Design review of a minibinder against ribosomal protein eL31

The binder covered a surface of helices and neighbouring loops on large ribosomal subunit protein eL31 from Euryarchaeota. An exposed tryptophan lay on this surface, with a pair of arginines to one side and acidic residues to the other. All structures and binding outcomes described here were computed, and none was measured.

The target sequence was: MAEELERTYVIPLRKVKNVKRTIRAPRAIREVQNFLMKHMKAEEVKIDASINEFIWERGIQKIPSKVKVIAVKDEEGIVRATLAEN

The starting binder, 63 residues forming two helices, was: SEEDEEDLKIFKENYEQFLRRAEEKKKEAEKSKKGRKRYEKFLKAFENFLEIFLLFLEELENQ

Co-folded model of the target and the binder:
Amino acid sequence: MAEELERTYVIPLRKVKNVKRTIRAPRAIREVQNFLMKHMKAEEVKIDASINEFIWERGIQKIPSKVKVIAVKDEEGIVRATLAEN
Amino acid sequence: SEEDEEDLKIFKENYEQFLRRAEEKKKEAEKSKKGRKRYEKFLKAFENFLEIFLLFLEELENQ
């Protein structure tokens, strides 16, 4: 309870434009996970469906260049991330 | 390969998320105009997902 850490991040996703289009979305999701794992020193990152739906909404050619998330790290080191704003 | 397996794992997790959210989103659509709009966006995202997931699986079979 007193040890929860909450942070808001804007995560750039432009690296995924360098991979083939069929894997851009899963690589974007992986980038979010890796970013949060590194910046919050997380043991595990759980991505809410809101982020998933945001990335898939625009189709394969138009992966968003960035995503804003709210990430909360619990006492066990598990980070849960949700989409911050539309 | 390890990269293909990690990509597949994320596809499968996304698929499960879409399936779990579908009923909730459908019920929201029955209650309001905002719910219908959100459901339409959800369905478009799910449709995009299924199209690409199929293409990914076909690419794996062709290796």

Each candidate was made from the best design so far, called the parent, and compared with it. Replacements, all in the binder, were carried forward only when the candidate ranked higher.

The replacement p.Phe18His changed a first-helix ring that rested against target Trp56. Computed binding went down sharply. His18 held no steady contact, and binder Asn14 stopped packing against target Asn52, suggesting that the smaller, more polar ring covered this patch poorly.

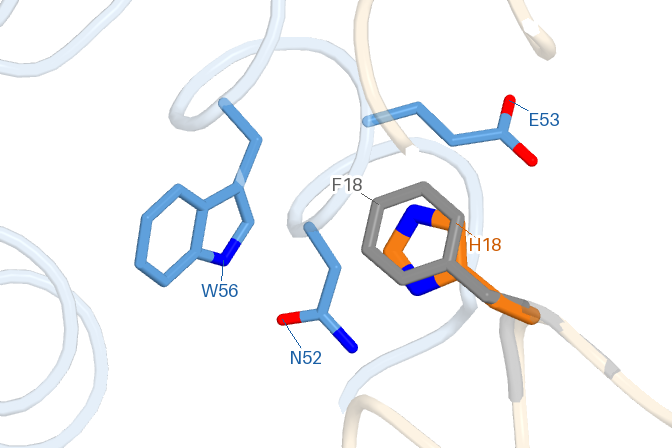
The p.Phe18His site, with the old side chain in gray, the new one in orange and target Asn52, Glu53 and Trp56 in blue. Here and below, any dashes link polar atoms that lie close in one sampled model; a bond that most other predictions lack is treated as absent in the text.

In the second helix, p.Lys41Leu replaced a lysine that lay against target Glu57 and formed a salt bridge with it. The candidate ranked about level with the parent. Leucine still touched Glu57, so the charge pair probably contributed little.

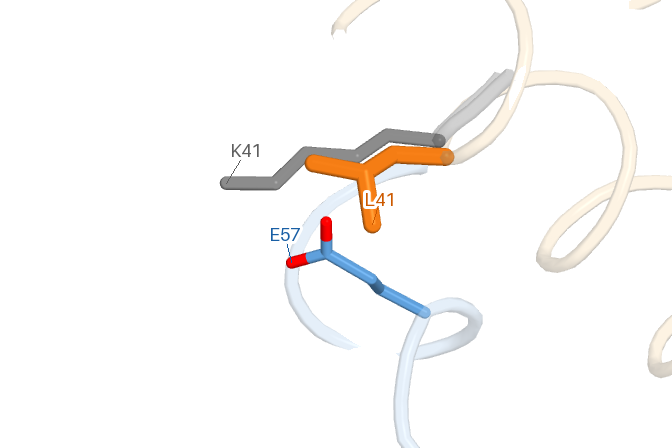
The p.Lys41Leu site beside target Glu57.

The next candidate carried p.Gln17Arg + p.Arg21Tyr + p.Phe42Leu + p.Ile52Leu. Binder Gln17 had hydrogen-bonded to target Asn52 and the Ile47 backbone, binder Arg21 had paired with target Glu53, and both had touched target Ala49. Binder Phe42 had met target Glu53, and binder Ile52 target Thr22, Trp56 and Ile60. The combination ranked far lower. Both leucines kept those contacts, but Arg17 only grazed the target, while Tyr21 took over the backbone bond and gave up the salt bridge. The rearranged polar contacts may have been responsible, although no replacement was isolated.

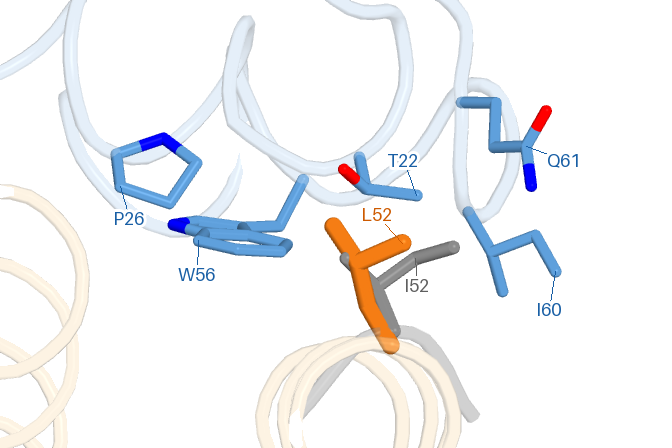
The p.Ile52Leu site with target Thr22, Trp56 and Ile60.

The set p.Gln17Met + p.Arg21Tyr + p.Lys26Arg + p.Glu61Lys changed the same partners of target Ile47, Asn52 and Glu53, along with two residues lacking steady contacts. It was expected to hurt binding. Met17 leaned on target Ile29, Tyr21 again bonded to the Ile47 backbone, and binder Glu3 lost its salt bridges to target Arg27 and Arg30, as in the preceding candidate. The shared losses suggested a role for Gln17 or Arg21 without separating them.

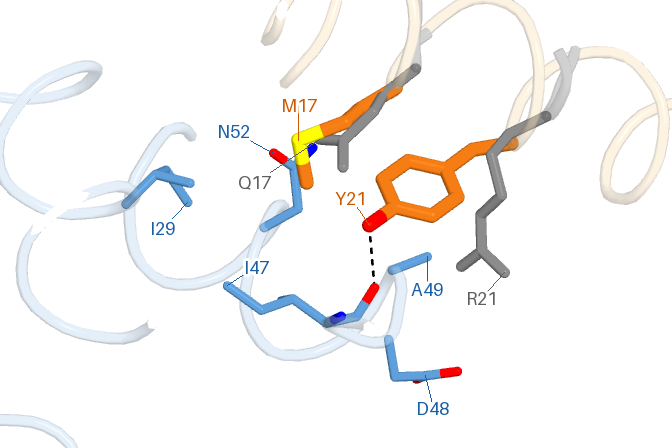
The p.Arg21Tyr + p.Gln17Met sites, with the old binder laid onto the new pose, near target Ile29, Ile47, Asp48, Ala49 and Asn52.

With p.Phe11Val, a short branched side chain replaced a first-helix ring spanning target Pro26 and Trp56. This candidate ranked much lower. Valine reached only Pro26, and the missing tryptophan contact, with nothing to compensate, was the likely cost.

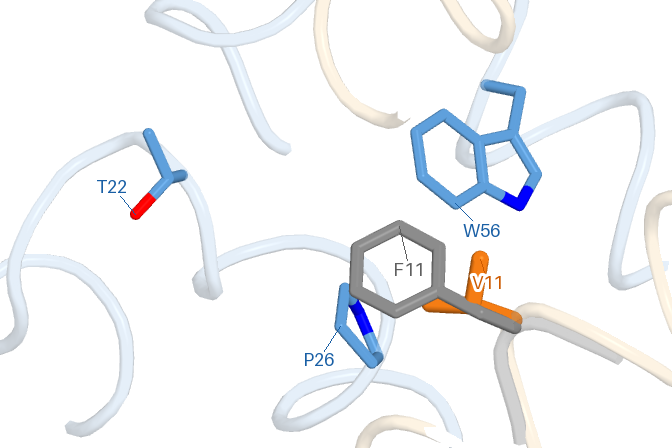
The p.Phe11Val site with target Thr22, Pro26 and Trp56.

One position earlier, p.Ile10Met altered a residue nestled against target Pro26, Ile29 and Arg30. Computed binding went down. Methionine kept the first two contacts but missed Arg30, which also lost its contacts with binder Glu3 and Glu6. The stiffer, branched isoleucine may have held this region together better.

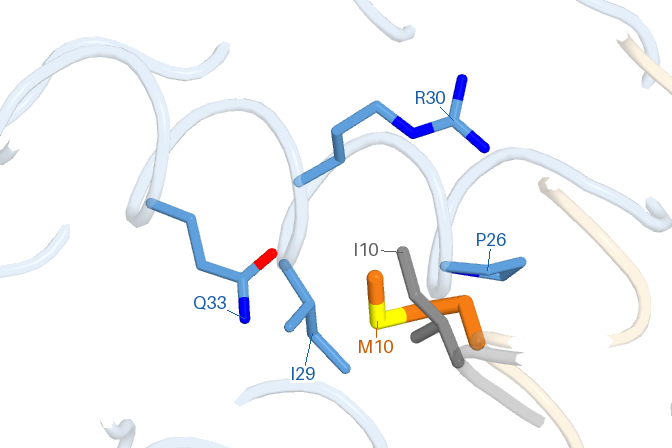
The p.Ile10Met site among target Pro26, Ile29, Arg30 and Gln33.

The replacement p.Ala45Ile enlarged a second-helix residue touching target Trp56 and Glu57. The ranking barely moved. Isoleucine also reached target Glu53, but binder Asn48 lost its hydrogen bond to the Trp56 backbone, possibly cancelling the gain.

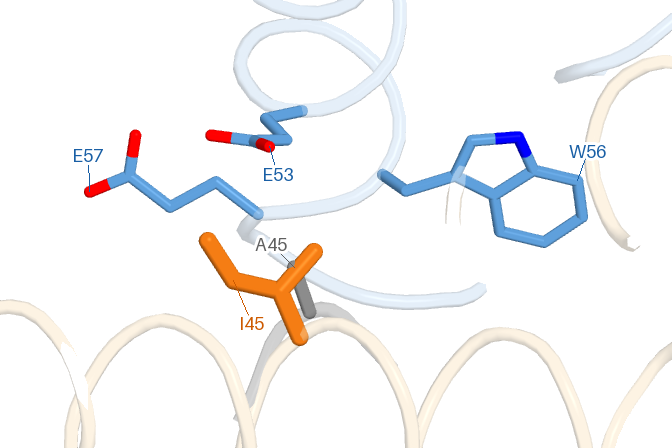
The p.Ala45Ile site with target Glu53, Trp56 and Glu57.

Another candidate combined p.Asp7Leu + p.Phe11His + p.Phe49Met + p.Phe56Ile. The aspartate had formed salt bridges with target Arg27 and Arg30, and the phenylalanines had between them covered target Ile23, Pro26 and Trp56. Computed binding fell steeply. The binder could not be placed reliably, so its new contacts were unknown. Removing several nonpolar rings at once was a plausible cause.

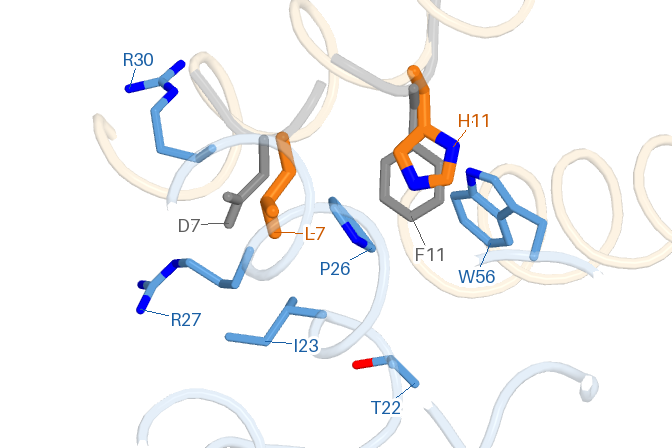
The p.Asp7Leu + p.Phe11His sites with target Ile23, Pro26, Arg27, Arg30 and Trp56.

The replacement p.Asp7Asn neutralized that first-helix aspartate, which had touched target Ile23 as well as both arginines. It was expected neither to help nor to hurt. Asparagine hydrogen-bonded to target Arg30 and lay against Pro26, apparently an adequate substitute for the salt bridges.

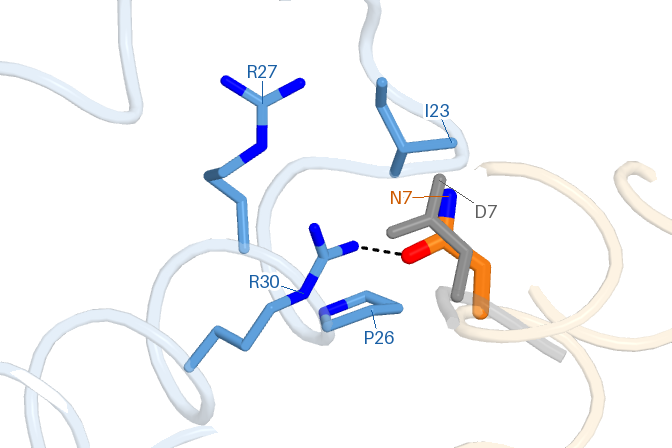
The p.Asp7Asn site near target Ile23, Pro26, Arg27 and Arg30.

In the second helix, p.Ile52Thr put a smaller, more polar residue where isoleucine had met target Thr22, Trp56 and Ile60. The candidate ranked higher and became the parent. Threonine retained the Thr22 and Trp56 contacts, and binder Phe18 gained one with target Glu53. Less bulk beside the target's loops may have let the helices settle more favorably.

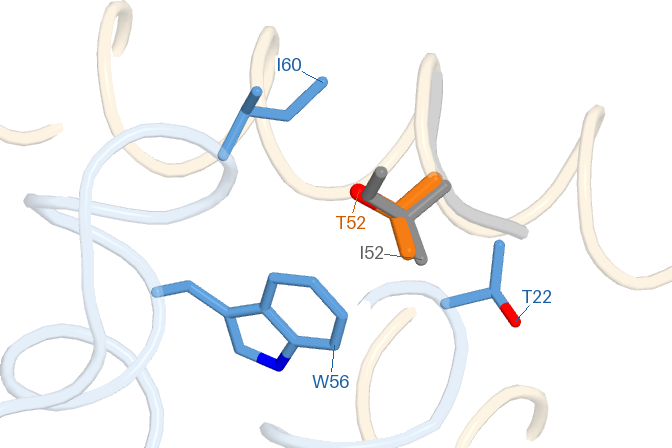
The p.Ile52Thr site with target Thr22, Trp56 and Ile60.

On this parent, p.Phe11Arg exchanged the ring lying against target Pro26 and Trp56 for a long, charged side chain. Computed binding went far down. Arginine kept the Pro26 contact and hydrogen-bonded to the target Thr22 backbone, but it left Trp56, and binder Thr52 came away from Thr22. In this setting the new bond apparently could not repay the lost packing.

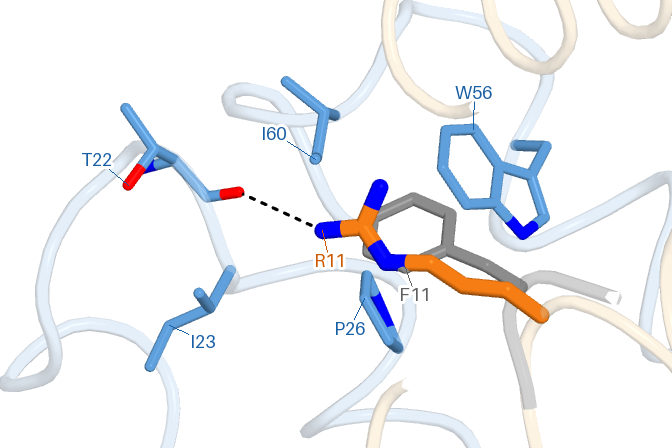
The p.Phe11Arg site with target Thr22, Pro26 and Trp56.

The replacement p.Glu61Lys reversed a charge near the binder's C-terminus, where glutamate had no steady target contact. The ranking was essentially unchanged. Lysine found no partner either, as suited a position outside the interface.

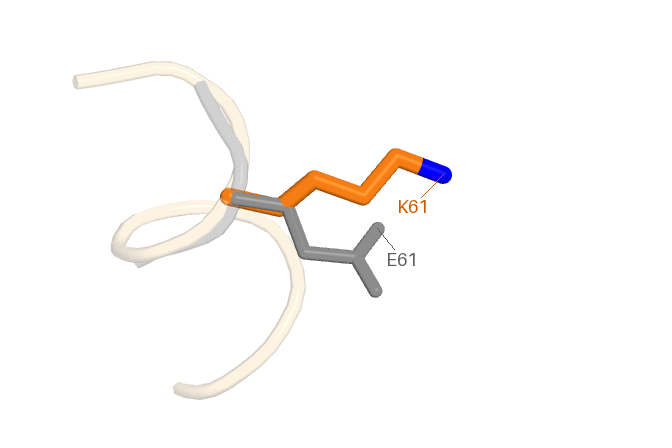
The p.Glu61Lys site, with no target residue near enough to be drawn.

In the first helix, p.Asn14Thr changed a residue that both touched and hydrogen-bonded to target Asn52. Computed binding went up, and Thr14 was carried forward with Thr52. Threonine kept the packing without the hydrogen bond, while binder Lys25 gained a salt bridge to target Glu53. The compact, branched side chain may simply have fitted better.

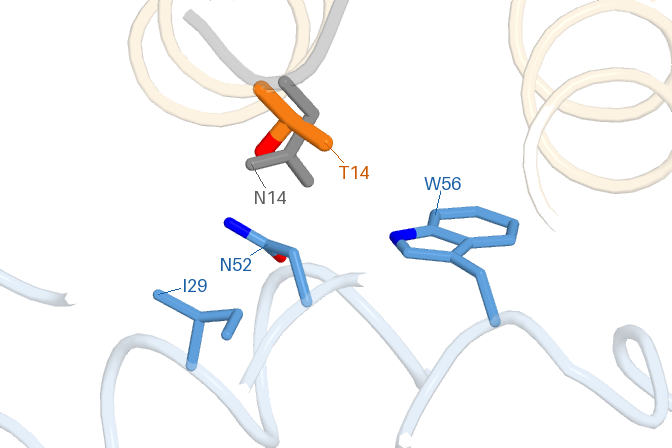
The p.Asn14Thr site with target Ile29, Asn52 and Trp56.

The replacement p.Lys41Arg acted on a lysine that by then only brushed target Glu57. The candidate ranked alongside the parent. Arginine restored both packing and a salt bridge, again suggesting that this charge pair was worth little.

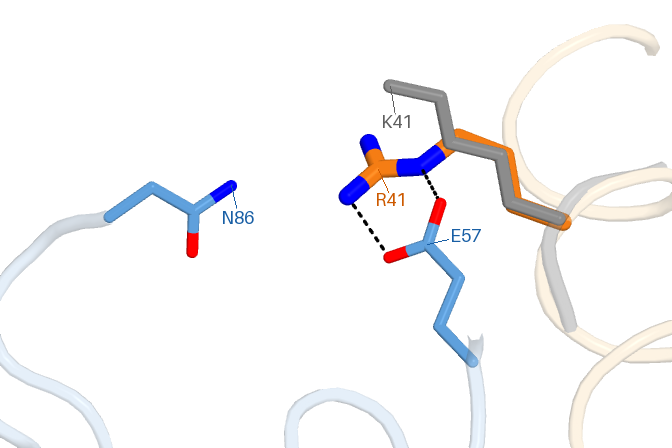
The p.Lys41Arg site with target Glu57 and Asn86.

The combination p.Gln17Leu + p.Lys41Thr + p.Phe49Met + p.Thr52Leu changed the glutamine bonded to target Ile47 and Asn52, the lysine near target Glu57, and two residues against target Trp56. It was expected to hurt considerably. Met49 and Leu52 kept their predecessors' contacts and Thr41 touched Glu57, but Leu17 retained only target Ala49, and binder Arg21 lost its salt bridge to target Glu53. Lost polar bonds and renewed bulk at position 52 were possible causes that could not be told apart.

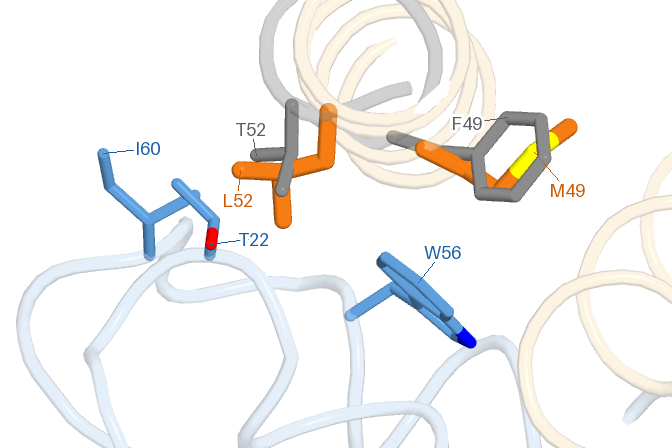
The p.Thr52Leu + p.Phe49Met sites with target Thr22, Trp56 and Ile60.

The replacement p.Ala45Ile then recurred on the parent carrying both threonines, where the alanine touched target Glu53 and Trp56. It ranked higher and was kept. Isoleucine extended to target Glu57, while binder Phe18 gained contact with target Asn52 and binder Glu6 formed a salt bridge with target Arg30. Its earlier neutral result suggested that the benefit depended on one or both threonines.

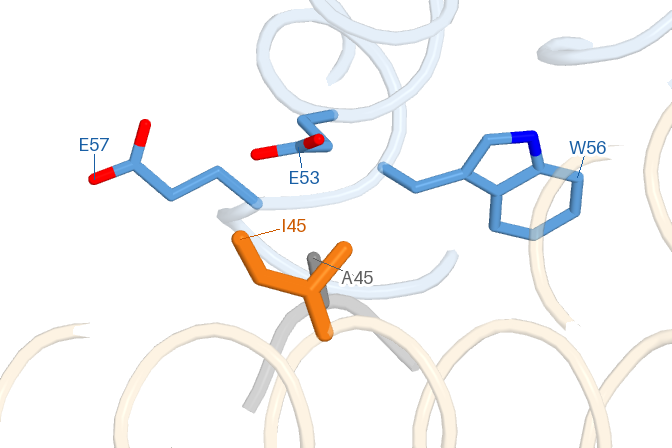
The p.Ala45Ile site beside target Glu53, Trp56 and Glu57.

The set p.Glu6Lys + p.Ile10Ala + p.Phe11Asp + p.Ile45Lys altered that partner of target Arg30 and three nonpolar residues whose contacts included target Pro26, Ile29 and Trp56. Computed binding dropped a long way. Lys6 put a positive charge beside Arg30, Ala10 and Asp11 touched only Pro26, and Lys45 paired with target Glu53 but left Trp56. Repulsion and lost packing probably both contributed.

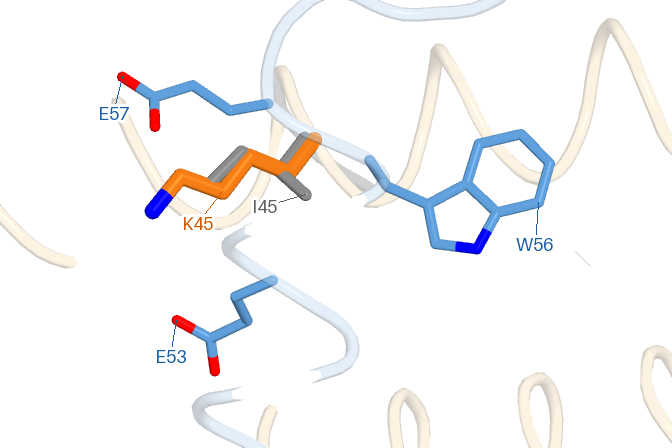
The p.Ile45Lys site with target Glu53, Trp56 and Glu57.

Another candidate joined p.Phe11Arg + p.Lys25Tyr + p.Thr52Pro + p.Leu55Glu. In the parent, Phe11 lay against target Pro26 and Trp56, Lys25 paired with target Glu53, Thr52 touched target Thr22 and Trp56, and Leu55 also touched Thr22. The combination ranked higher, and all four were kept. Arg11 bonded to the Thr22 backbone and touched Pro26, Tyr25 packed against and hydrogen-bonded to Glu53, Pro52 met target Ile60, and Glu55 had no steady partner. Binder Arg21 gained a salt bridge to target Asp48 and binder Thr14 a hydrogen bond to target Asn52, while binder Asp7 lost its contacts. Since p.Phe11Arg alone had ranked far lower on an earlier parent, its effect probably depended on the other changes, though the contacts did not explain how.

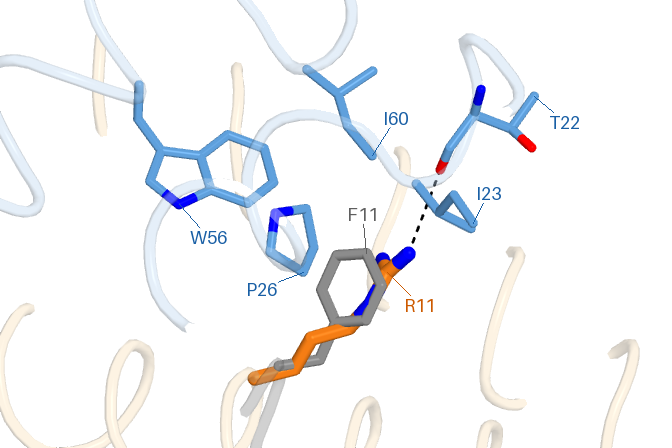
The p.Phe11Arg site with target Thr22, Ile23, Pro26, Trp56 and Ile60.

That candidate was the best overall, ranking far higher than the start with a confidently predicted interface. It carried p.Phe11Arg + p.Asn14Thr + p.Lys25Tyr + p.Ala45Ile + p.Ile52Pro + p.Leu55Glu, and its sequence was: SEEDEEDLKIRKETYEQFLRRAEEYKKEAEKSKKGRKRYEKFLKIFENFLEPFLEFLEELENQ

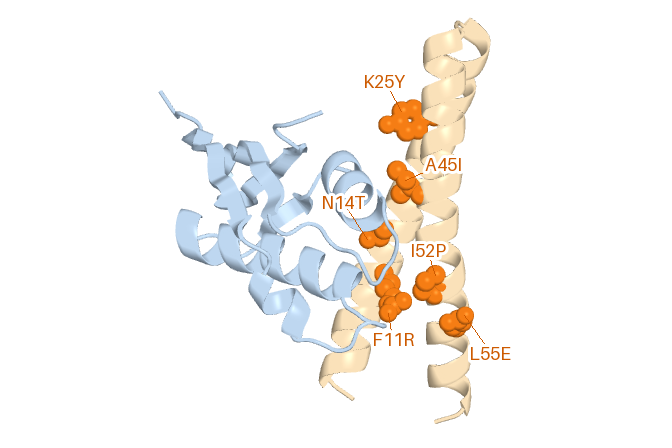
The whole final complex, with the target in pale blue, the binder in pale orange and side chains that differ from the start as orange spheres.

Overall, the predictions favored nonpolar cover for target Trp56, supplied by binder Phe18, Ile45 and Phe49, although Phe49 was never changed alone. They favored a branched Ile10 against target Ile29 and Arg30, and compact residues at binder positions 14 and 52. Combined replacements gave less direct support to binder Gln17 bonding to target Ile47 and Asn52, binder Arg21 and Tyr25 facing the target's acidic patch, and binder Glu3 and Glu6 facing its arginines. Binder positions 7, 41 and 61 tolerated the single changes tried. The predictions disfavored histidine at position 18, methionine at 10 and, less certainly, positive charge beside target Arg30. At binder position 11 they preferred phenylalanine to either single replacement, and accepted arginine only together with the other changes in the best design.